Side-chain changes in a nanobody against a Thioalkalivibrio universal stress protein

The starting design is a nanobody of 123 residues, modelled with all three binding loops (CDRs) and part of its framework against a universal stress protein from Thioalkalivibrio. All structures here are predictions, and every outcome comes from scoring their interfaces, with nothing measured.

Target: MAAYQRILVCLDLDPHCGQTLSRAARLAQACGARLEAIHVVEHHAPMDLDYGLGGLPGIELDLPALLKVARERLDGLMREAGLEETPREVLAGMAHLEIPRLAEERDVDLIVMGAHARRGLERLLGSTTRAVLNHAPCDVLAVRLEKQPQP

Starting design: QVQLQESGGGLVQAGGSLRLSCAASGQTDDIYLMGWFRQAPGKEREFVALILWRIGYTYYADSVQGRFTISRDNAETTVYLQMNSLKPEDTAVYYCAAGTRDGYSSGSYELYWGQGTQVTVSS

Numbering runs sequentially along each chain and follows no antibody scheme. In CDR2, binder R54 forms a salt bridge with target D12, while binder L52, I55 and Y57 cover a helical patch at target A65, L66, V69 and A70. Binder F37, F47 and Y59 meet a leucine-rich stretch from target L53 to L61. CDR1 reaches target R118, and CDR3 hydrogen-bonds around target S127 and T128. This design is the first incumbent, the best so far, from which each candidate is made and against which it is judged.

What happens with L52->W and I55->L, both in CDR2? The candidate ranks far worse, and the starting design stays. Binder L52 had rested on target L66, and binder I55 on target V69 and A70, but now the nanobody cannot be placed reliably. Tryptophan may be too bulky, or leucine the wrong shape for the helix; the pair does not separate these possibilities.

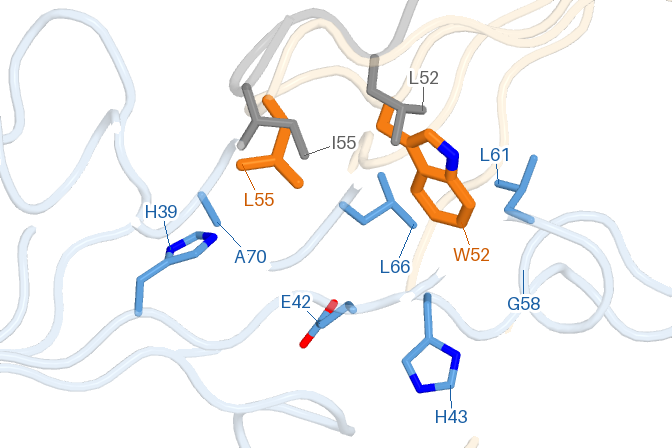
L52->W and I55->L near target L61, L66 and A70, with old side chains gray, new ones orange and target residues blue. Here and below, any dashes link polar atoms that lie close in one sampled model; the text follows the consensus of the predictions, so the two can differ.

How do R54->N in CDR2 and G99->L in CDR3 fare together? Predicted affinity increases, and both changes enter the incumbent. Binder N54 trades the salt bridge with target D12 for a hydrogen bond to its backbone, stays against target L13 and D14, and bonds through its own backbone to target R73. Binder L99 finds no lasting partner, although binder Y32 gains a bond to the target E42 backbone and binder I55 reaches target L13. A short amide may suit this target loop, but neither change can take the credit alone.

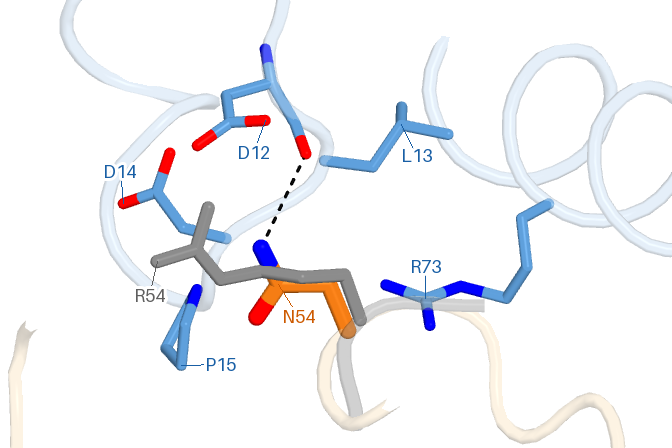
R54->N beside target D12, L13, D14 and R73.

What follows from L52->I with I55->F? By the score, this candidate is far inferior. In the incumbent, binder L52 only grazes target L61 and L66, whereas binder I55 nestles among target L13, V69, A70 and R73. No dependable binding arrangement survives the changes. A phenyl ring could crowd that niche, though the altered branching at position 52 may also matter.

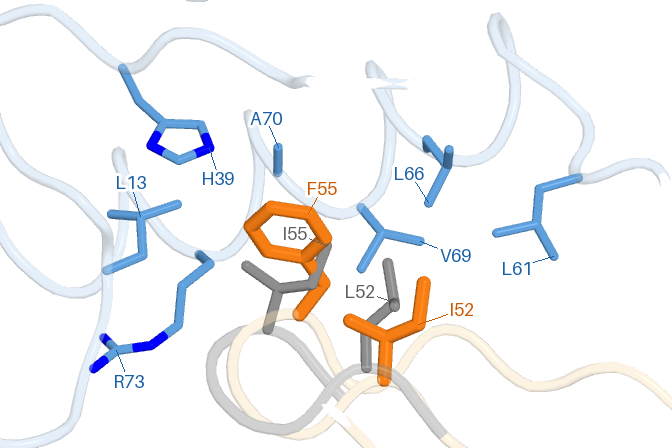
L52->I and I55->F among target L13, L61, L66, V69 and A70.

Where does L52->T, paired with D102->E in CDR3, leave the design? It ranks worse and is set aside. The model no longer settles on a placement, so there are no new contacts to read. Threonine offers less nonpolar surface to target L61 and L66, and glutamate lengthens the side chain that paired with target R118; either could be responsible.

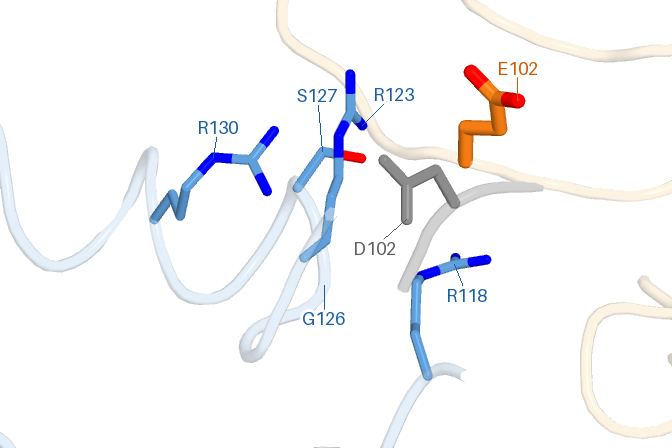
D102->E near target R118, S127 and R130.

What does I55->V do alone? The ranking is about the same, and the incumbent keeps isoleucine. Valine, one carbon smaller, retains target A70 but lets go of target L13, V69 and R73. Binder D102 also loses its salt bridge, and binder Y104 its bond to the target L11 backbone. The contacts do not explain why these losses cost so little.

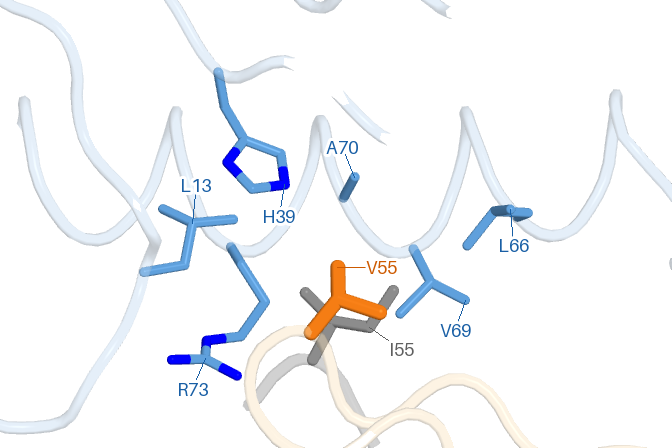
I55->V with target L13, V69, A70 and R73.

How does the model judge Y32->R in CDR1 with S106->K in CDR3? The modelled interface deteriorates, so neither is kept. Binder R32 makes a salt bridge with target E42 in place of tyrosine's bond to that residue's backbone. Binder K106 loses the backbone hydrogen bond that serine made to target T128, and the nanobody shifts. A new charge pair evidently need not repay the disturbance that comes with it.

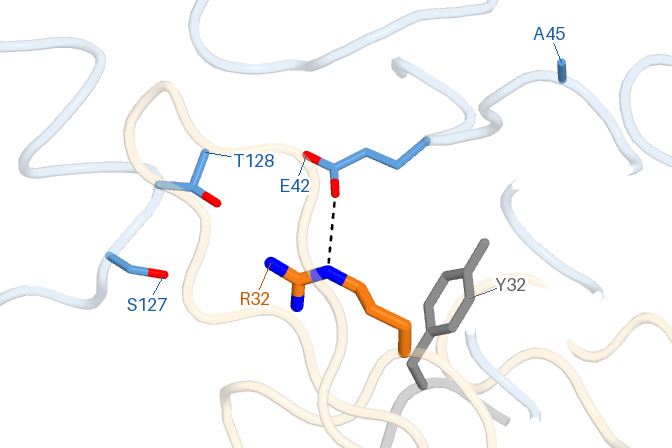
Y32->R near target E42 and A45.

What is the effect of N54->S in CDR2? By the model, the candidate is far less likely to bind. Asparagine had linked the target's D12 to D14 loop with target R73; serine yields no trustworthy complex. Since arginine also supported a placement here, the likely problem is that serine is too short to engage the loop.

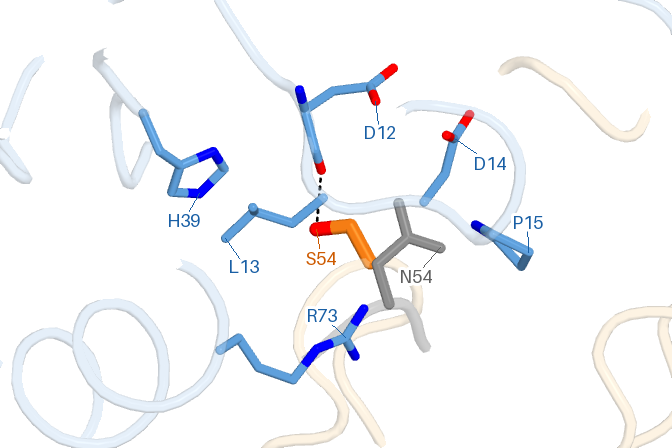
N54->S beside target D12, L13, D14 and R73.

And Q27->D in CDR1, combined with I55->F? Predicted affinity decreases sharply, and the incumbent stands. Binder Q27 had only brushed target R119, while binder I55 was well seated between target L13 and the helix. The nanobody's position now becomes uncertain. Both candidates carrying F55 behave this way, which casts suspicion on the ring without isolating it.

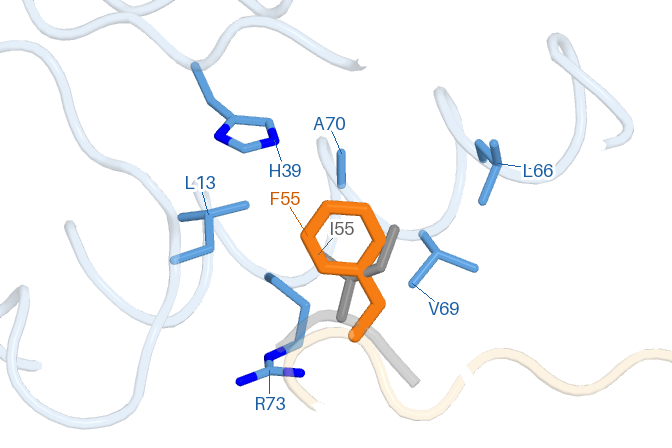
I55->F among target L13, V69, A70 and R73.

What comes of L99->I in CDR3? The score is essentially level, so leucine stays. Where leucine had no persistent contact, isoleucine touches target P46, as does binder Y109. This added nonpolar contact appears to contribute little.

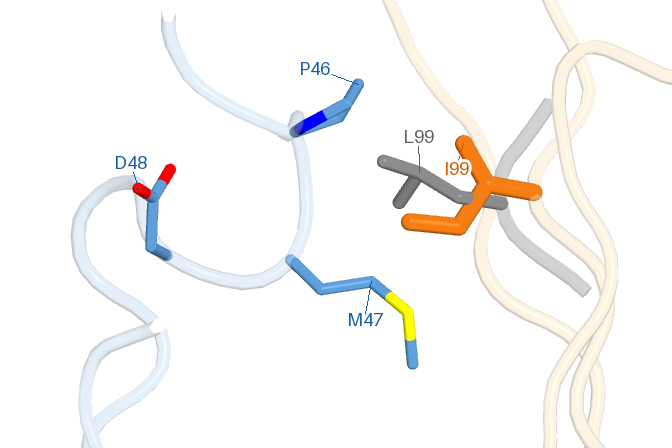
L99->I near target P46, M47 and D48.

How does Y57->I in CDR2 compare? It ranks far worse. Tyrosine had spread across target L61, A65, L66 and V69 and hydrogen-bonded to the target D62 backbone; with isoleucine, no convincing arrangement emerges. Hydrophobicity alone seems insufficient, perhaps because a branched side chain cannot lie along the helix as a flat ring does.

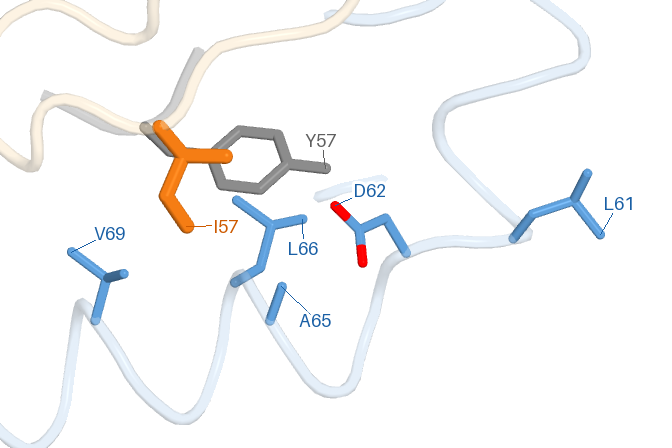
Y57->I with target L61, D62, A65, L66 and V69.

What about L52->F on its own? The modelled interface improves greatly, and this candidate becomes the incumbent. Leucine had scarcely reached target L61 and L66, but phenylalanine presses against both and extends to target P46. Binder L33 also gains target A45, P46 and L49, although binder F37 leaves target L56 and binder I55 leaves target V69. The ring probably fills a hydrophobic space that leucine left partly empty.

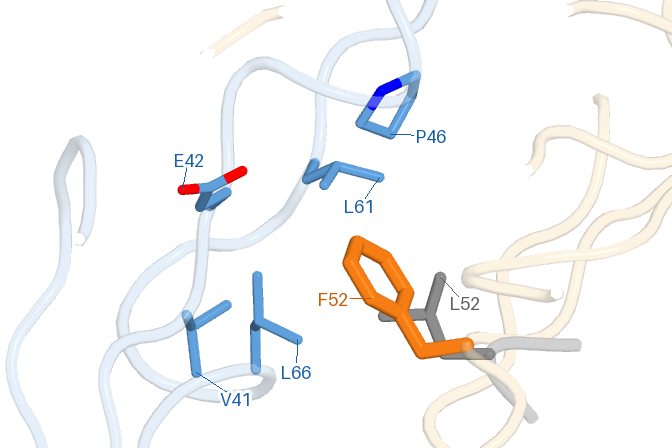
L52->F among target P46, L61 and L66.

What results from Y109->S and L111->V, both in CDR3? The candidate is far inferior by the score and is dropped. Binder Y109 had hydrogen-bonded to target E42 and leaned on target A45 and D48, while binder L111 met target L49. Neither smaller replacement holds a contact. The nanobody moves, and CDR1 loses contacts with target A45 and P46, suggesting that this part of CDR3 helps brace its neighbour.

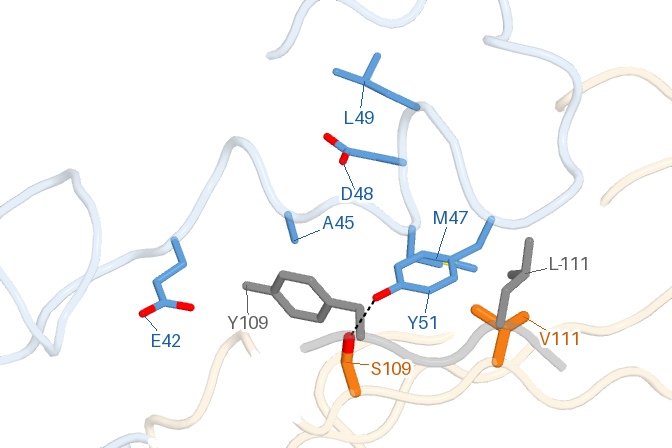
Y109->S and L111->V near target E42, A45, D48 and L49.

How does the design respond to D30->E and Y32->P in CDR1? Predicted affinity decreases, leaving the incumbent in place. Unlike aspartate, binder E30 engages the target, with a salt bridge to R118 and hydrogen bonds to S127. Binder P32, however, gives up tyrosine's hold on target E42 and A45. The nanobody repositions, gaining polar contacts through its D29 and R101 and losing others through its Y57, D102 and Y104. Both candidates that replace Y32 shift and rank worse, though each carries a second change.

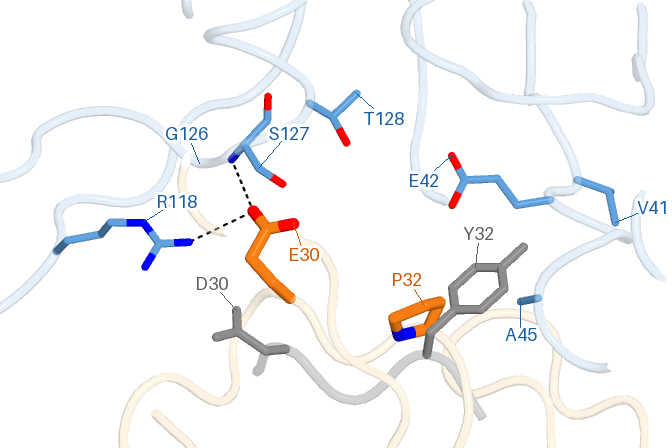
D30->E and Y32->P with target E42, A45, R118 and S127.

What does the model make of Y104->F in CDR3? The two designs rank about equally, and tyrosine is retained. Removing the hydroxyl removes the bonds to the backbone of target L11 and V40, yet the ring remains against target C10, L11, D12, M113 and T128. Those bonds may bring little net benefit, since a buried hydroxyl must first give up its bonds to water.

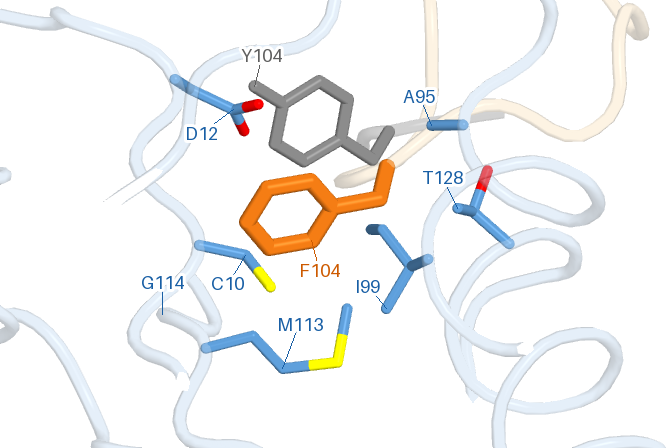
Y104->F among target C10, D12, M113 and T128.

Where does S106->P in CDR3 rank? It ranks better and is carried into the incumbent. Serine had only skimmed target H96 and T128, whereas proline sits against target H96, S127 and A131. The backbones of binder G103 and G107 gain hydrogen bonds to target R130 and H44 respectively, while binder R101 and D102 lose their salt bridges. Proline plausibly adds nonpolar surface and holds the loop in a suitable shape.

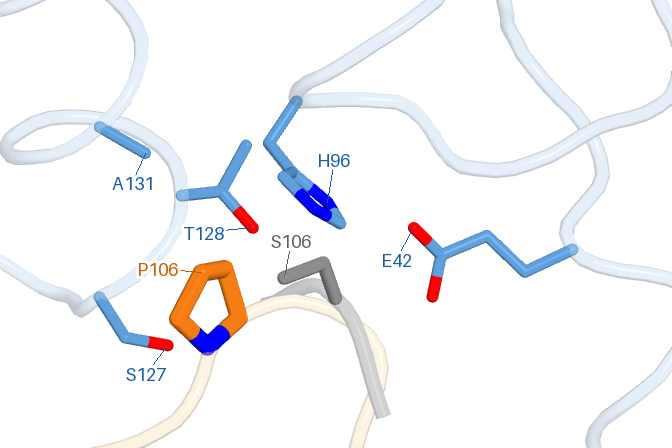
S106->P beside target H96, S127 and A131.

What happens when D30->P accompanies Y57->R? Binding becomes far less likely, by the model. The changes remove the salt bridge from binder D30 to target R118 and the ring covering target A65, L66 and V69, and no reliable complex is predicted. A charge on that nonpolar patch is a plausible cause, but proline could also distort CDR1.

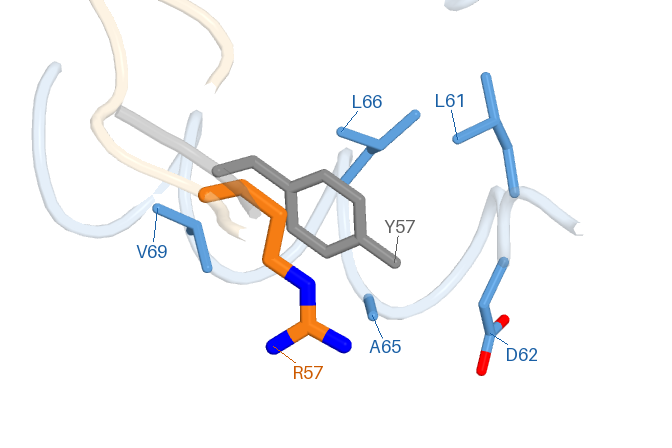
Y57->R near target A65, L66 and V69.

How does a larger ring, Y57->W, fare? The modelled interface deteriorates severely. Tyrosine's fit against target A65, L66 and V69 gives way to a complex the model cannot resolve with confidence. Being aromatic is apparently not enough, and tryptophan may be too broad for the site.

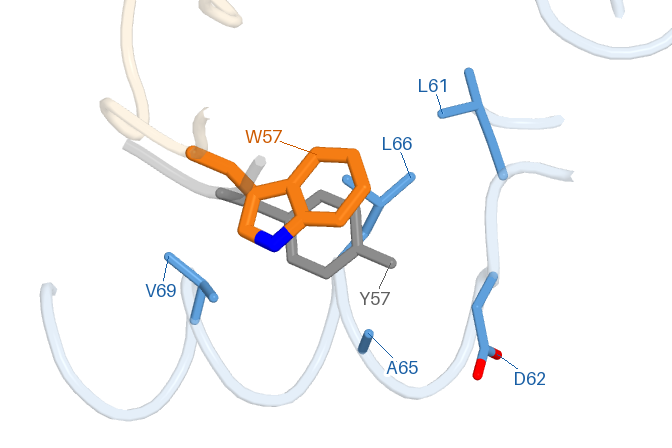
Y57->W beside target A65, L66 and V69.

What does a small side chain, Y57->A, bring? The candidate ranks worse, and tyrosine stays. Alanine touches only target V69, and neighbouring binder Y59 leaves target I59 and E60 to bond with the target D62 backbone. The nanobody does keep a defined placement, so a gap here may be easier to accommodate than an ill-fitting side chain.

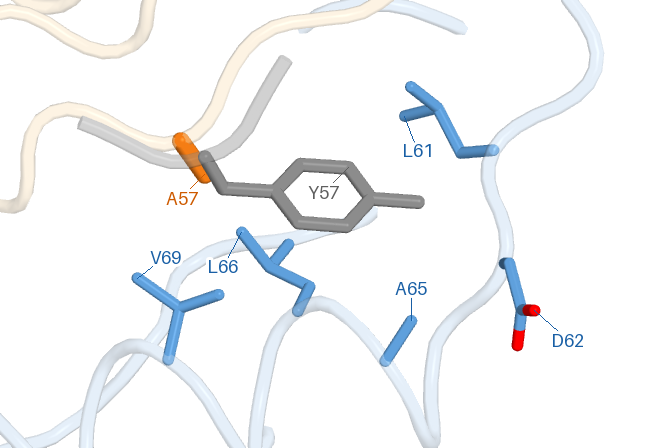
Y57->A with target D62, A65, L66 and V69.

The best design overall carries L52->F, R54->N, G99->L and S106->P. It ranks far better than the start, and its interface is predicted with confidence.

Final design: QVQLQESGGGLVQAGGSLRLSCAASGQTDDIYLMGWFRQAPGKEREFVALIFWNIGYTYYADSVQGRFTISRDNAETTVYLQMNSLKPEDTAVYYCAALTRDGYSPGSYELYWGQGTQVTVSS

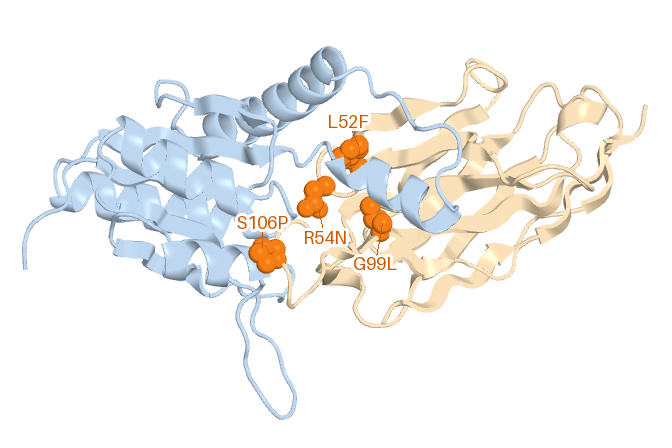
The whole final complex, with the target pale blue, the binder pale orange and the side chains that differ from the start as orange spheres.

Against this target, the predictions favor a closely fitted, largely hydrophobic CDR2. That means phenylalanine at binder position 52 for target P46, L61 and L66, asparagine at 54 for the target D12 loop, isoleucine or valine at 55 beside target A70, and tyrosine at 57 along target A65, L66 and V69. In CDR3 they favor proline at 106, against target H96, S127 and A131. Evidence from paired changes also supports keeping binder Y32, L99, Y109 and L111, which in the final model line the target from E42 to L49. Isoleucine at binder position 99 and phenylalanine at 104 are tolerated where tried.

The predictions disfavor serine at binder position 54 and every tested replacement of Y57. Less certainly, they argue against phenylalanine at 55, replacing Y32, and shrinking 109 and 111 together. Fit appears to matter more than charge pairing: candidates that add salt bridges while displacing the nanobody rank worse, and some that rank better give salt bridges up.